The target is a family 25 carbohydrate-binding domain from Pelotomaculum. The site considered here spans several strands and their neighbouring loops, and mixes acidic, polar and hydrophobic side chains. The binder is a nanobody, numbered sequentially along its chain rather than by an antibody convention. All structures and effects on binding described here, however plausible, are predictions rather than measurements.

Target sequence: MYNQGWSDQQRGVQVKALNPQASDITVYYTGLLNKAGATQVFLHAGFGDPKHWSITEDYRMQRTPEGWKKSFNMEDHTVSFCFRDSGNNWDNNNGNNWTYRIT

Starting nanobody sequence: QVQLVESGGGLVQAGGSLRLSCAASGSIFIFDRMGWYRQAPGKQREVVATSKSDGGALYADSVKGRFTISRDNDKNTVDLQMNNLKPEDTADYYCRAVREISGGLSDVYWGQGTQVTVSS

This is the structural model for those sequences.
């Protein structure tokens, strides 16, 4: 793993780059929805301007022993994201979301 | 070797339309993603529209409702229909294709670009 990620331990979110260009990343999630026993978690991502989510994806995350993960290609140099379960419960960092930026 | 070749750029007056086309050659596989990006002078390259192999299409807010991306998996082509063009759409337009590979990594391919100029 390359040193172009970060960790929000309190909220159970971690980002790791999979290559030196950070064009492929993995998001790990162990936060509120996981603690509540969600059977499916989705990563809701928006690429580009964090304040204007124009290119959005809704990724089904893969279950792991620790929680949830999803690897994906960065469509732009910035991605903002939050999480939801199958019951439309959201973990959006109290409205702030999370943001990862290549550079 | 995979090559992406764009076509359809040119000069058009505001309010007009253009259709861009991108053909992938040298590939025997279907890309997981094909899309269009643009770069205006002095600006960062930005995503315009993306099309997934399973039919999903996504658009930047600035082009939503005016641009339509379409994909032909059999021909490995992706087209961008641009309607109601505005001077701010002036940019070099680039085709991008992504193939997901093992370990969560991707192969990413870019075309050489096609110039779109929208005059007032």
């Amino acid at each position: 793993m390359y040193n172009q990620g970060w960790s929000d331990q309190q909220r159970g979110v971690q980002v790791k780059a999979l290559n030196p260009q950070a064009s492929d990343i993995t998001v790990y999630y162990t936060g509120l929805l996981n603690k509540a026993g969600a059977t499916q978690v989705f990563l809701h991502a928006g690429f580009g301007d964090p304040k204007h989510w124009s290119i959005t994806e809704d990724y089904r995350m893969q279950r792991t022993p620790e929680g949830w993960k999803k690897s994906f290609n960065m469509e732009d140099h910035t991605v903002s994201f939050c999480f939801r379960d199958s019951g439309n419960n959201w973990d959006n960092n109290n409205g702030n979301n999370w943001t990862y930026r290549i550079t | 070797q995979v090559q992406l070749v764009e076509s359809g750029g040119g000069l058009v007056q505001a309010g007009g339309s253009l259709r861009l086309s991108c053909a992938a050659s040298g590939s025997i596989f279907i890309f997981d993603r094909m899309g269009w990006y643009r770069q205006a002078p002095g600006k960062q390259r930005e995503v315009v529209a993306t099309s997934k192999s399973d039919g999903g299409a996504l658009y930047a807010d600035s082009v939503k409702g005016r641009f339509t991306i379409s994909r032909d998996n059999d021909k490995n082509t992706v087209d961008l229909q641009m309607n109601n063009l505005k001077p701010e759409d002036t940019a070099d337009y680039y085709c991008r294709a992504v193939r997901e590979i093992s370990g969560g990594l991707s192969d990413v391919y870019w075309g050489q670009g096609t110039q779109v100029t929208v005059s007032s």

On the target, the strands contribute D24, I55, T56, E57, Y59, F72 and N73, and the loops contribute L18, N19, S23, H52, S54, M74, E75, D76 and H77. In the starting model, target E75 forms salt bridges with binder R33 and R96 and hydrogen bonds with binder Y37. The nanobody's CDR2 meets target I55 and E57, its CDR3 reaches L18, D24, N73 and M74, and its framework adds contacts with S54, I55, D76 and H77. Each round edits the running best, initially this starting design, and is judged against it. Edits always refer to binder positions.

Round 1 combines G103T, G104I and S106T in CDR3, and the variant is far inferior by the score. Beforehand, both glycines only graze target L18, with G104 also near D24 and S71, while S106 hydrogen-bonds to target D24. Afterwards the model cannot place the binder with confidence. Three β-branched residues may restrict a loop that needs to turn tightly, but their effects cannot be separated.

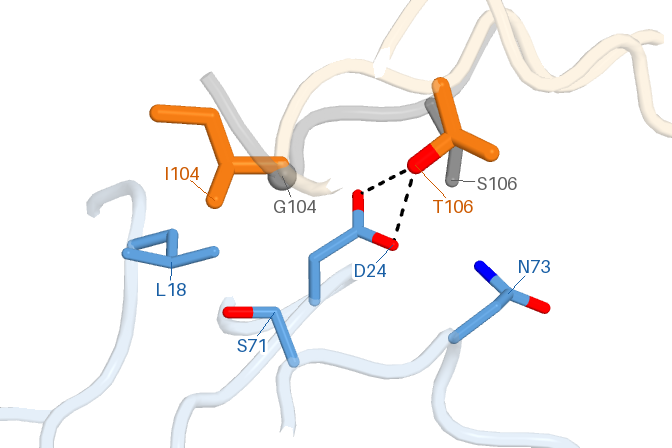
S106T and G104I near target L18, D24, S71 and N73, with old side chains in gray, new ones in orange and target residues in blue. Dashes in these pictures mark polar contacts in a single prediction; the text follows the consensus of the predictions, so the two can differ.

In round 2, G103D alone leaves the nanobody less likely to bind, by the model. The glycine makes only a marginal contact with target L18, and the aspartate variant has no reliable pose. With so little contact to lose, the cost may lie in the loop's shape, since glycine permits backbone angles that other residues resist.

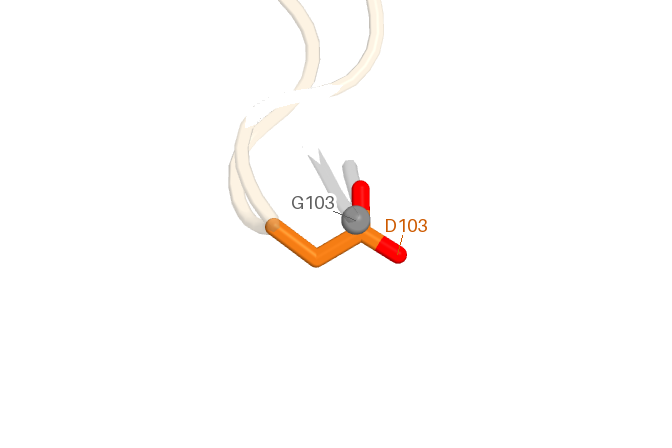
The G103D edit, with no target residue close enough to draw.

Round 3 brings together I28D and R33Y in CDR1 with L105P in CDR3, and the combination underperforms badly in silico. Binder I28 has no stable contact, R33 packs and pairs with target E75, and L105 rests on target L18. Tyrosine cannot preserve the salt bridge, but with three edits and no dependable structure, the loss cannot be assigned to any one of them.

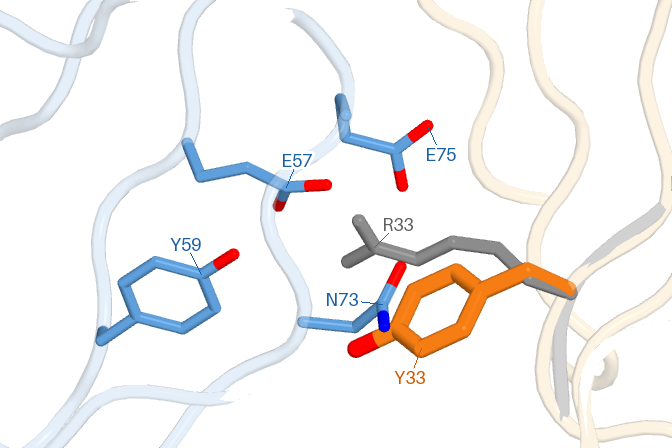
R33Y laid onto the earlier design's pose, with target E57, Y59, N73 and E75.

G104D, in round 4, is far inferior by the score. The original glycine lies just within reach of target L18, D24 and S71, whereas the variant finds no settled arrangement on the target. Both isoleucine and aspartate have now appeared here in designs that lose ground, which suggests limited room or a need for glycine's flexibility.

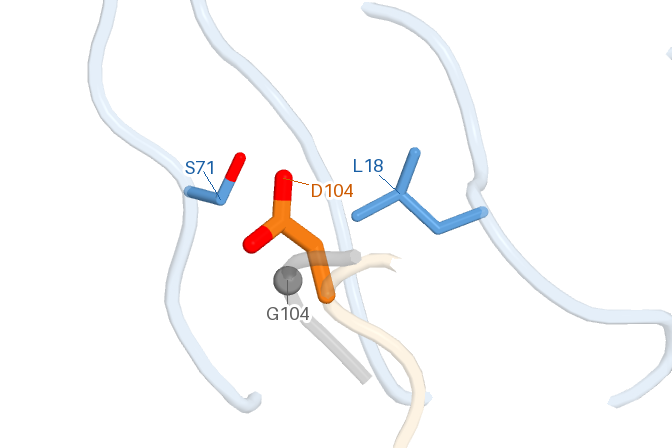
G104D beside target L18 and S71.

Round 5 tries G103W, which underperforms in silico. The glycine's faint contact with target L18 gives way to an uncertain pose. A small acid and a large aromatic have each been unfavorable here, so the likelier explanation is the loss of glycine itself.

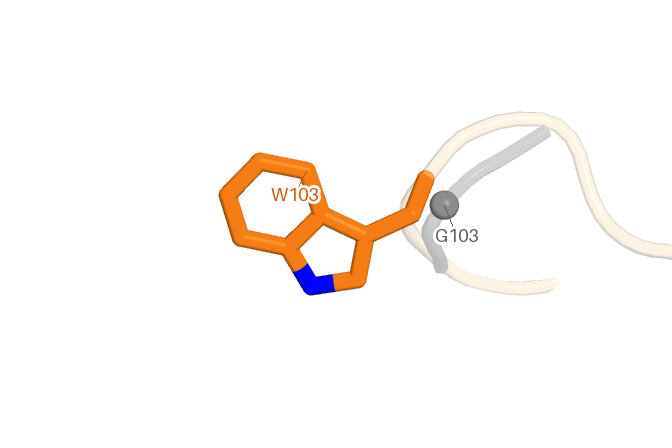
The G103W edit, with no target residue near enough to be shown.

With L105P alone, round 6 yields a design that is more likely to bind, by the model, and it becomes the running best. Proline packs against target L18 as leucine did, and its ring may help hold CDR3 in a suitable bend. Elsewhere, binder R33 gains a hydrogen bond to target N73 and binder D61 a backbone hydrogen bond with target S54, while binder V47 loses its packing on target I55. The result also suggests that proline by itself was not the difficulty in round 3.

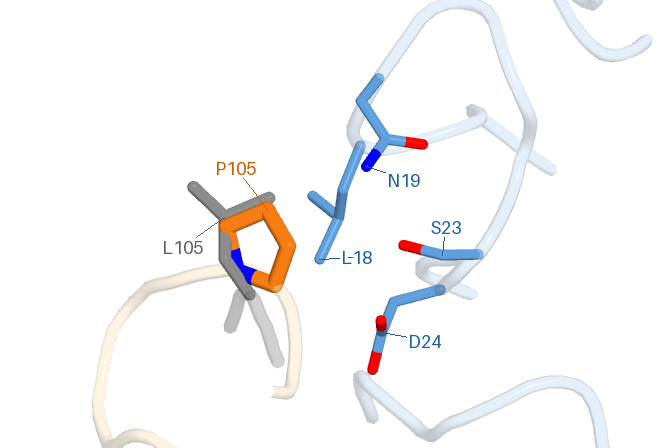
L105P with target L18, N19, S23 and D24.

Next door, the S106L edit of round 7 makes the design far less likely to bind, by the model. Serine holds target D24 through both backbone and side-chain hydrogen bonds, and also packs against N73. Leucine has no hydroxyl to offer the carboxylate and needs more space, which may be why no credible complex emerges.

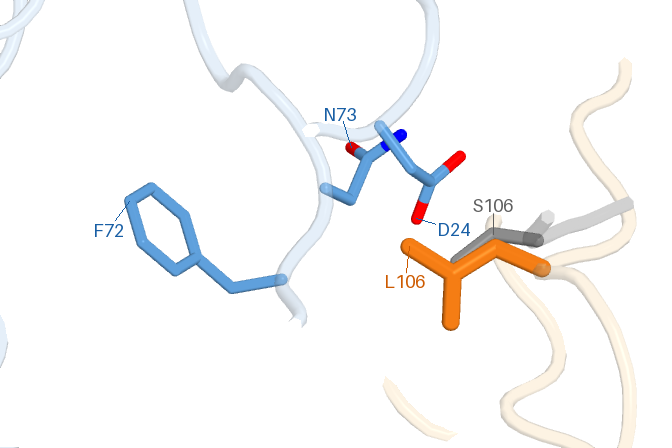
S106L laid onto the earlier design's pose, with target D24, F72 and N73.

Round 8 introduces Y59H in the binder's CDR2. This variant is superior by the score and is carried forward. Like the tyrosine, histidine merely brushes target S54 and I55, so its own contacts do not explain the gain. The effect may be indirect, because binder L58 now packs on target T56 and binder D61 hydrogen-bonds to target H52.

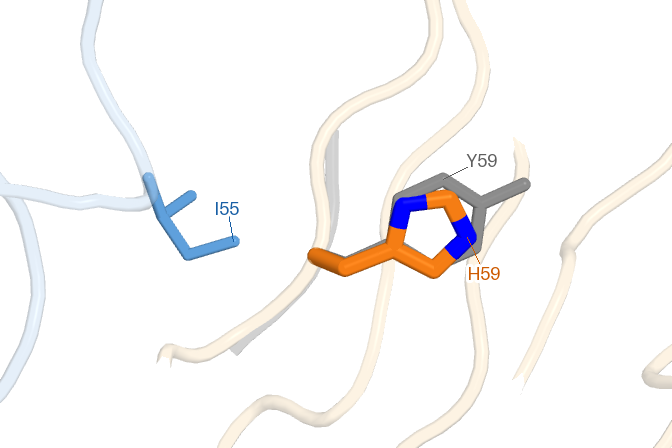
The binder's Y59H edit beside target I55.

L58I, the edit of round 9, underperforms the running best in silico. Leucine packs against target I55 and T56, but isoleucine retains only I55. Binder T50 gains a hydrogen bond to target E75, while binder D61 loses its backbone bond with S54. Branching closer to the backbone may suit this surface less well, even though size and hydrophobicity hardly change.

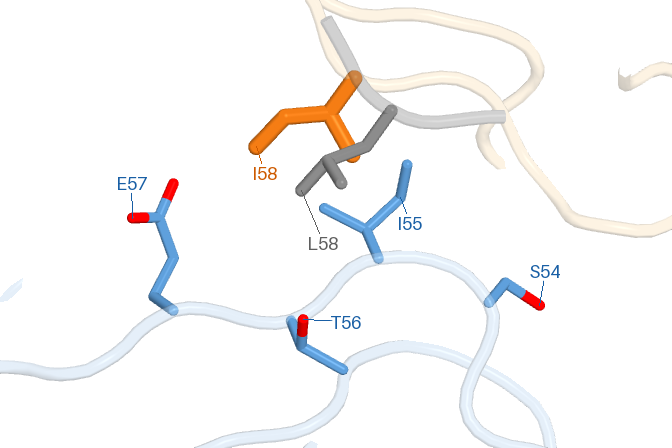
L58I with target S54, I55, T56 and E57.

In round 10, E100Y in CDR3 outperforms in silico and joins the running best. The glutamate has no persistent contact, and the tyrosine makes only light ones, with target N73 and E75. Such slender contacts explain little. One plausible benefit is the removal of a negative charge from the vicinity of an acidic surface, and another is that an aromatic ring can lie against it.

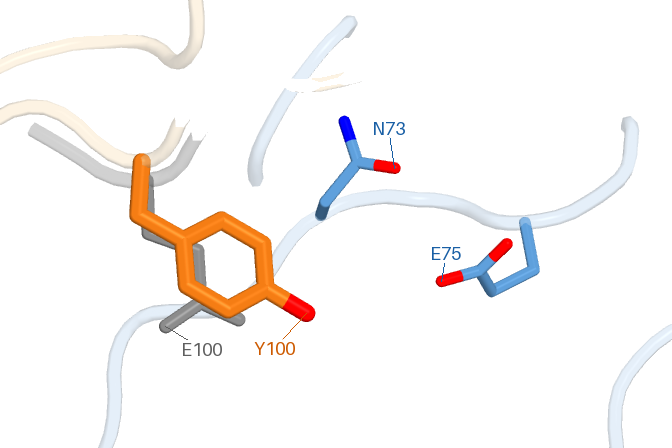
E100Y near target N73 and E75.

Round 11 tests S106I, and the result is far inferior by the score. The serine's hydrogen bonds to target D24 give way to a complex that the model cannot position reliably. Like leucine, isoleucine puts a bulkier, nonpolar group where a small hydroxyl meets a carboxylate.

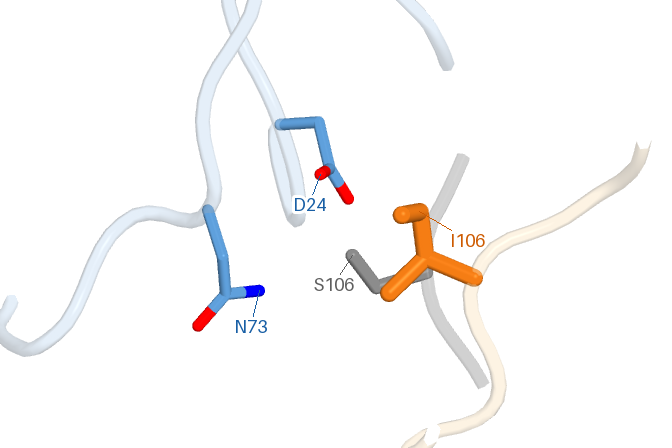
S106I laid onto the earlier design's pose, with target D24 and N73.

The edits of round 12 are R33L, H59M and V98N, one in each CDR, and together they make the nanobody much less likely to bind, by the model. In the running best, R33 forms salt bridges with target E57 and E75, H59 skims S54 and I55, and V98 packs on N73. The variant has no trustworthy pose. It gives up a positive charge and a small hydrophobic contact at once, and the share of each edit is unknown.

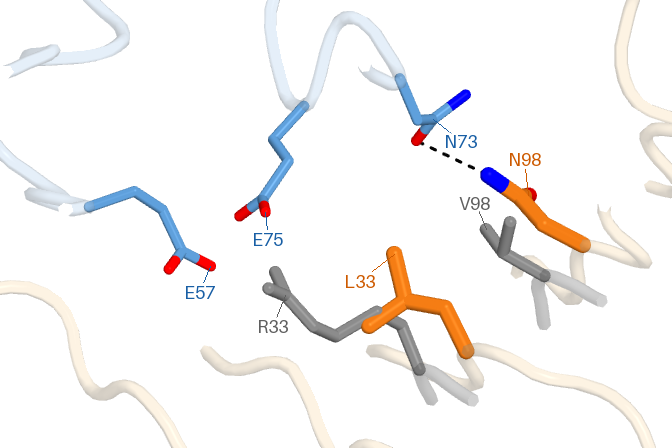
R33L and V98N with target E57, N73 and E75.

Round 13 combines I30T and R33I in CDR1 with L58H in CDR2. The design is superior by the score, and all three edits are kept. Position 30 has no regular contact before or after. I33 replaces the arginine's salt bridges to target E57 and E75 with packing against E75. H58 keeps the leucine's contact with target I55 and adds a hydrogen bond to the backbone of T56.

The surrounding interface shifts as well. Binder K52 now packs on target E57, and binder Y100 packs on F72 and hydrogen-bonds to the backbone of N73. Meanwhile, target E75 loses its side-chain hydrogen bond with binder Y37 and its salt bridge with binder R96. No single edit can take the credit, but salt bridges to E75 are evidently dispensable in this modelled setting. Losing R33 is therefore not a sufficient explanation for rounds 3 and 12.

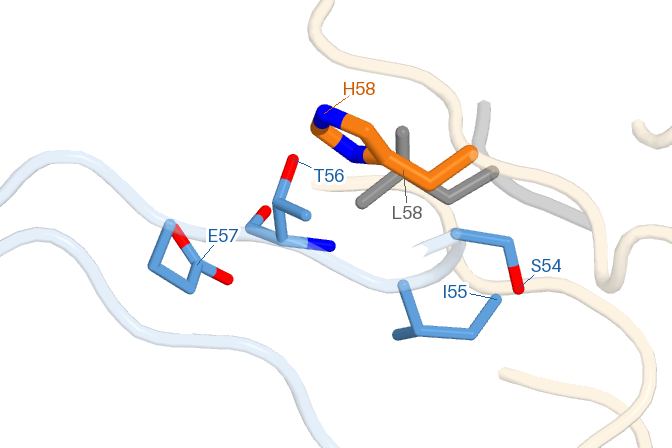
L58H with target S54, I55, T56 and E57.

R96Q, tried in round 14, underperforms by a wide margin in silico. Although this CDR3 arginine no longer pairs with target E75, it still hydrogen-bonds to N73 and to the backbone of M74. With glutamine, the pose becomes uncertain. The shorter, neutral side chain probably cannot span both partners, and the missing charge may also matter on an acidic site.

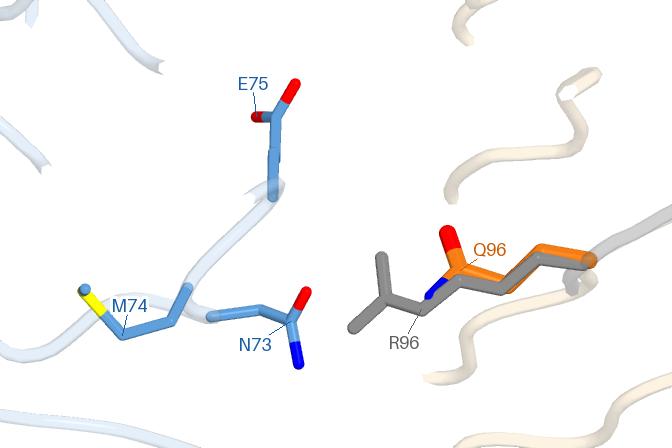
R96Q laid onto the earlier design's pose, with target N73, M74 and E75.

Round 15 makes the edit S106H, which leaves the design far less likely to bind, by the model. No dependable arrangement replaces the serine's bonds to target D24. Histidine can donate a hydrogen bond, so polarity alone seems insufficient, and its ring may simply be too large.

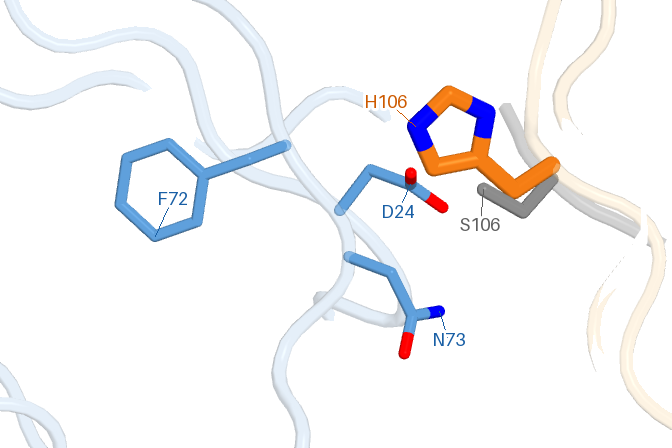
S106H laid onto the earlier design's pose, with target D24, F72 and N73.

The Y100K variant of round 16 is inferior by the score. Tyrosine packs against target F72 and N73 and hydrogen-bonds to the N73 backbone, whereas lysine makes no lasting contact. Since tyrosine ranks above both glutamate and lysine, its ring and hydrogen bonding probably matter more here than charge.

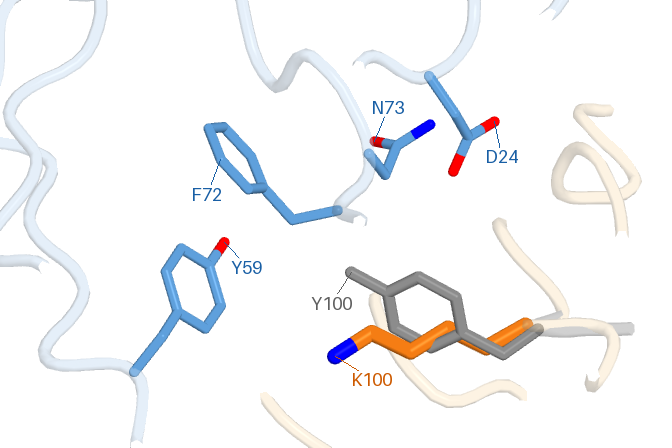
Y100K with target D24, Y59, F72 and N73.

Round 17 repeats S106I on the present running best, where it again underperforms severely in silico. The serine's bonds to target D24 are once more exchanged for an unresolved pose. The edits accepted since round 11 have not made this position more tolerant.

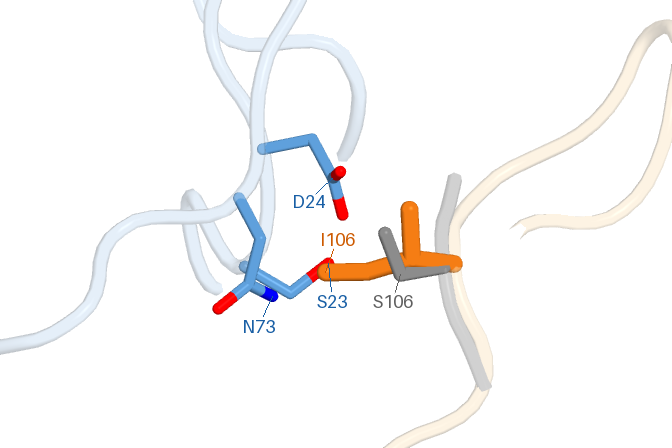
S106I laid onto the earlier design's pose, with target S23, D24 and N73.

In round 18, S106T on its own is far inferior by the score. Threonine keeps a hydroxyl that could in principle bond to target D24 as serine's does, yet the model finds no convincing placement. Its extra methyl group may crowd the site or turn the hydroxyl away. This edit could have been enough to account for round 1, although that design had a different background.

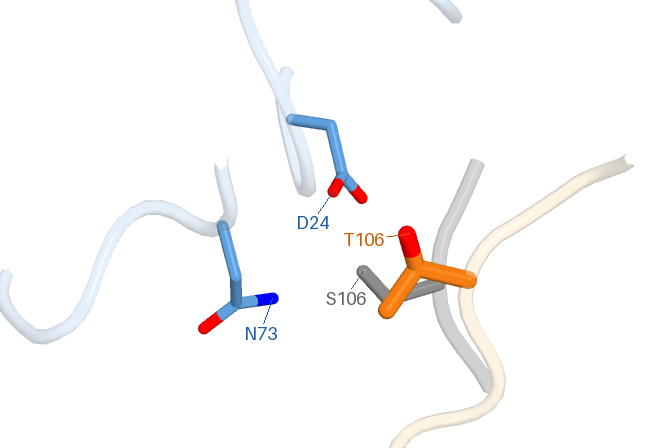
S106T laid onto the earlier design's pose, with target D24 and N73.

Round 19 applies H58K, V98T and P105N, and the variant is less likely to bind, by the model. K58 still packs on target I55, but hydrogen-bonds to the side chain of T56 instead of its backbone. T98 packs on target N73 as valine did. N105 trades the proline's packing on target L18 and N19 for a hydrogen bond to N19. Losing that packing and the proline's rigidity is a plausible cost, though none of the edits is isolated.

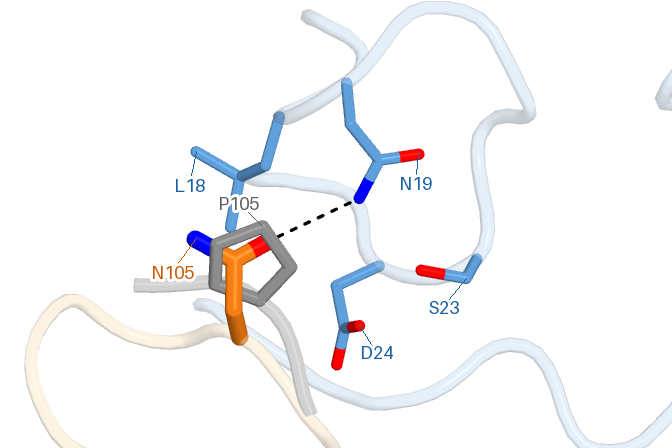
P105N with target L18, N19, S23 and D24.

The best design overall is therefore that of round 13, which carries I30T, R33I, L58H, Y59H, E100Y and L105P. It far outperforms the starting nanobody in silico, and its interface is predicted with confidence.

Final nanobody sequence: QVQLVESGGGLVQAGGSLRLSCAASGSIFTFDIMGWYRQAPGKQREVVATSKSDGGAHHADSVKGRFTISRDNDKNTVDLQMNNLKPEDTADYYCRAVRYISGGPSDVYWGQGTQVTVSS

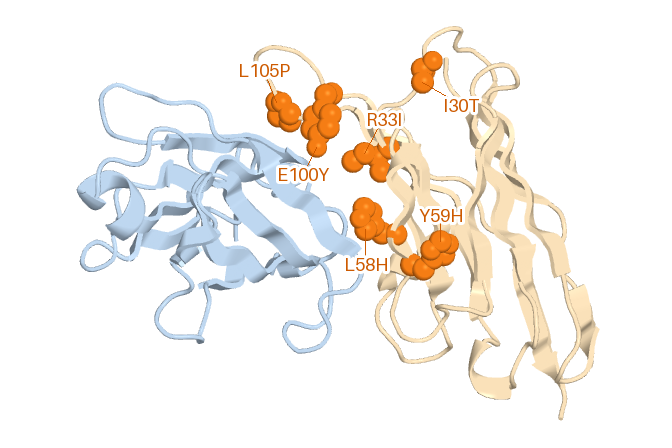
The whole final complex, with the target in pale blue, the binder in pale orange and the side chains that differ from the start as orange spheres.

The predictions favor a binder whose CDR3 fits closely against target D24 and the stretch from F72 to M74. They call for serine at binder position 106 to hydrogen-bond to D24, arginine at 96 to reach N73 and the M74 backbone, and tyrosine at 100 to cover F72 and N73. Proline is preferred at 105, against L18 and N19, with glycines retained at 103 and 104. Valine at 98 packs on N73, though it is never varied alone.

Across the rest of the site, the favored design uses histidine at binder position 58 to meet target I55 and the T56 backbone, and isoleucine at 33 to pack on E75, both supported only as part of a combined change. Histidine is preferred to tyrosine at binder position 59. Binder K52 pairs with target E57, and framework residues Y37, V47 and D61 contact E75, I55, D76 and S54, although no edit tests these four positions. The predictions weigh against anything larger than serine at 106, replacing either CDR3 glycine, shortening and neutralizing R96, isoleucine at 58 and a charged residue at 100. Although the site is acidic, the model appears to reward close packing and well-placed hydrogen bonds more than the number of salt bridges.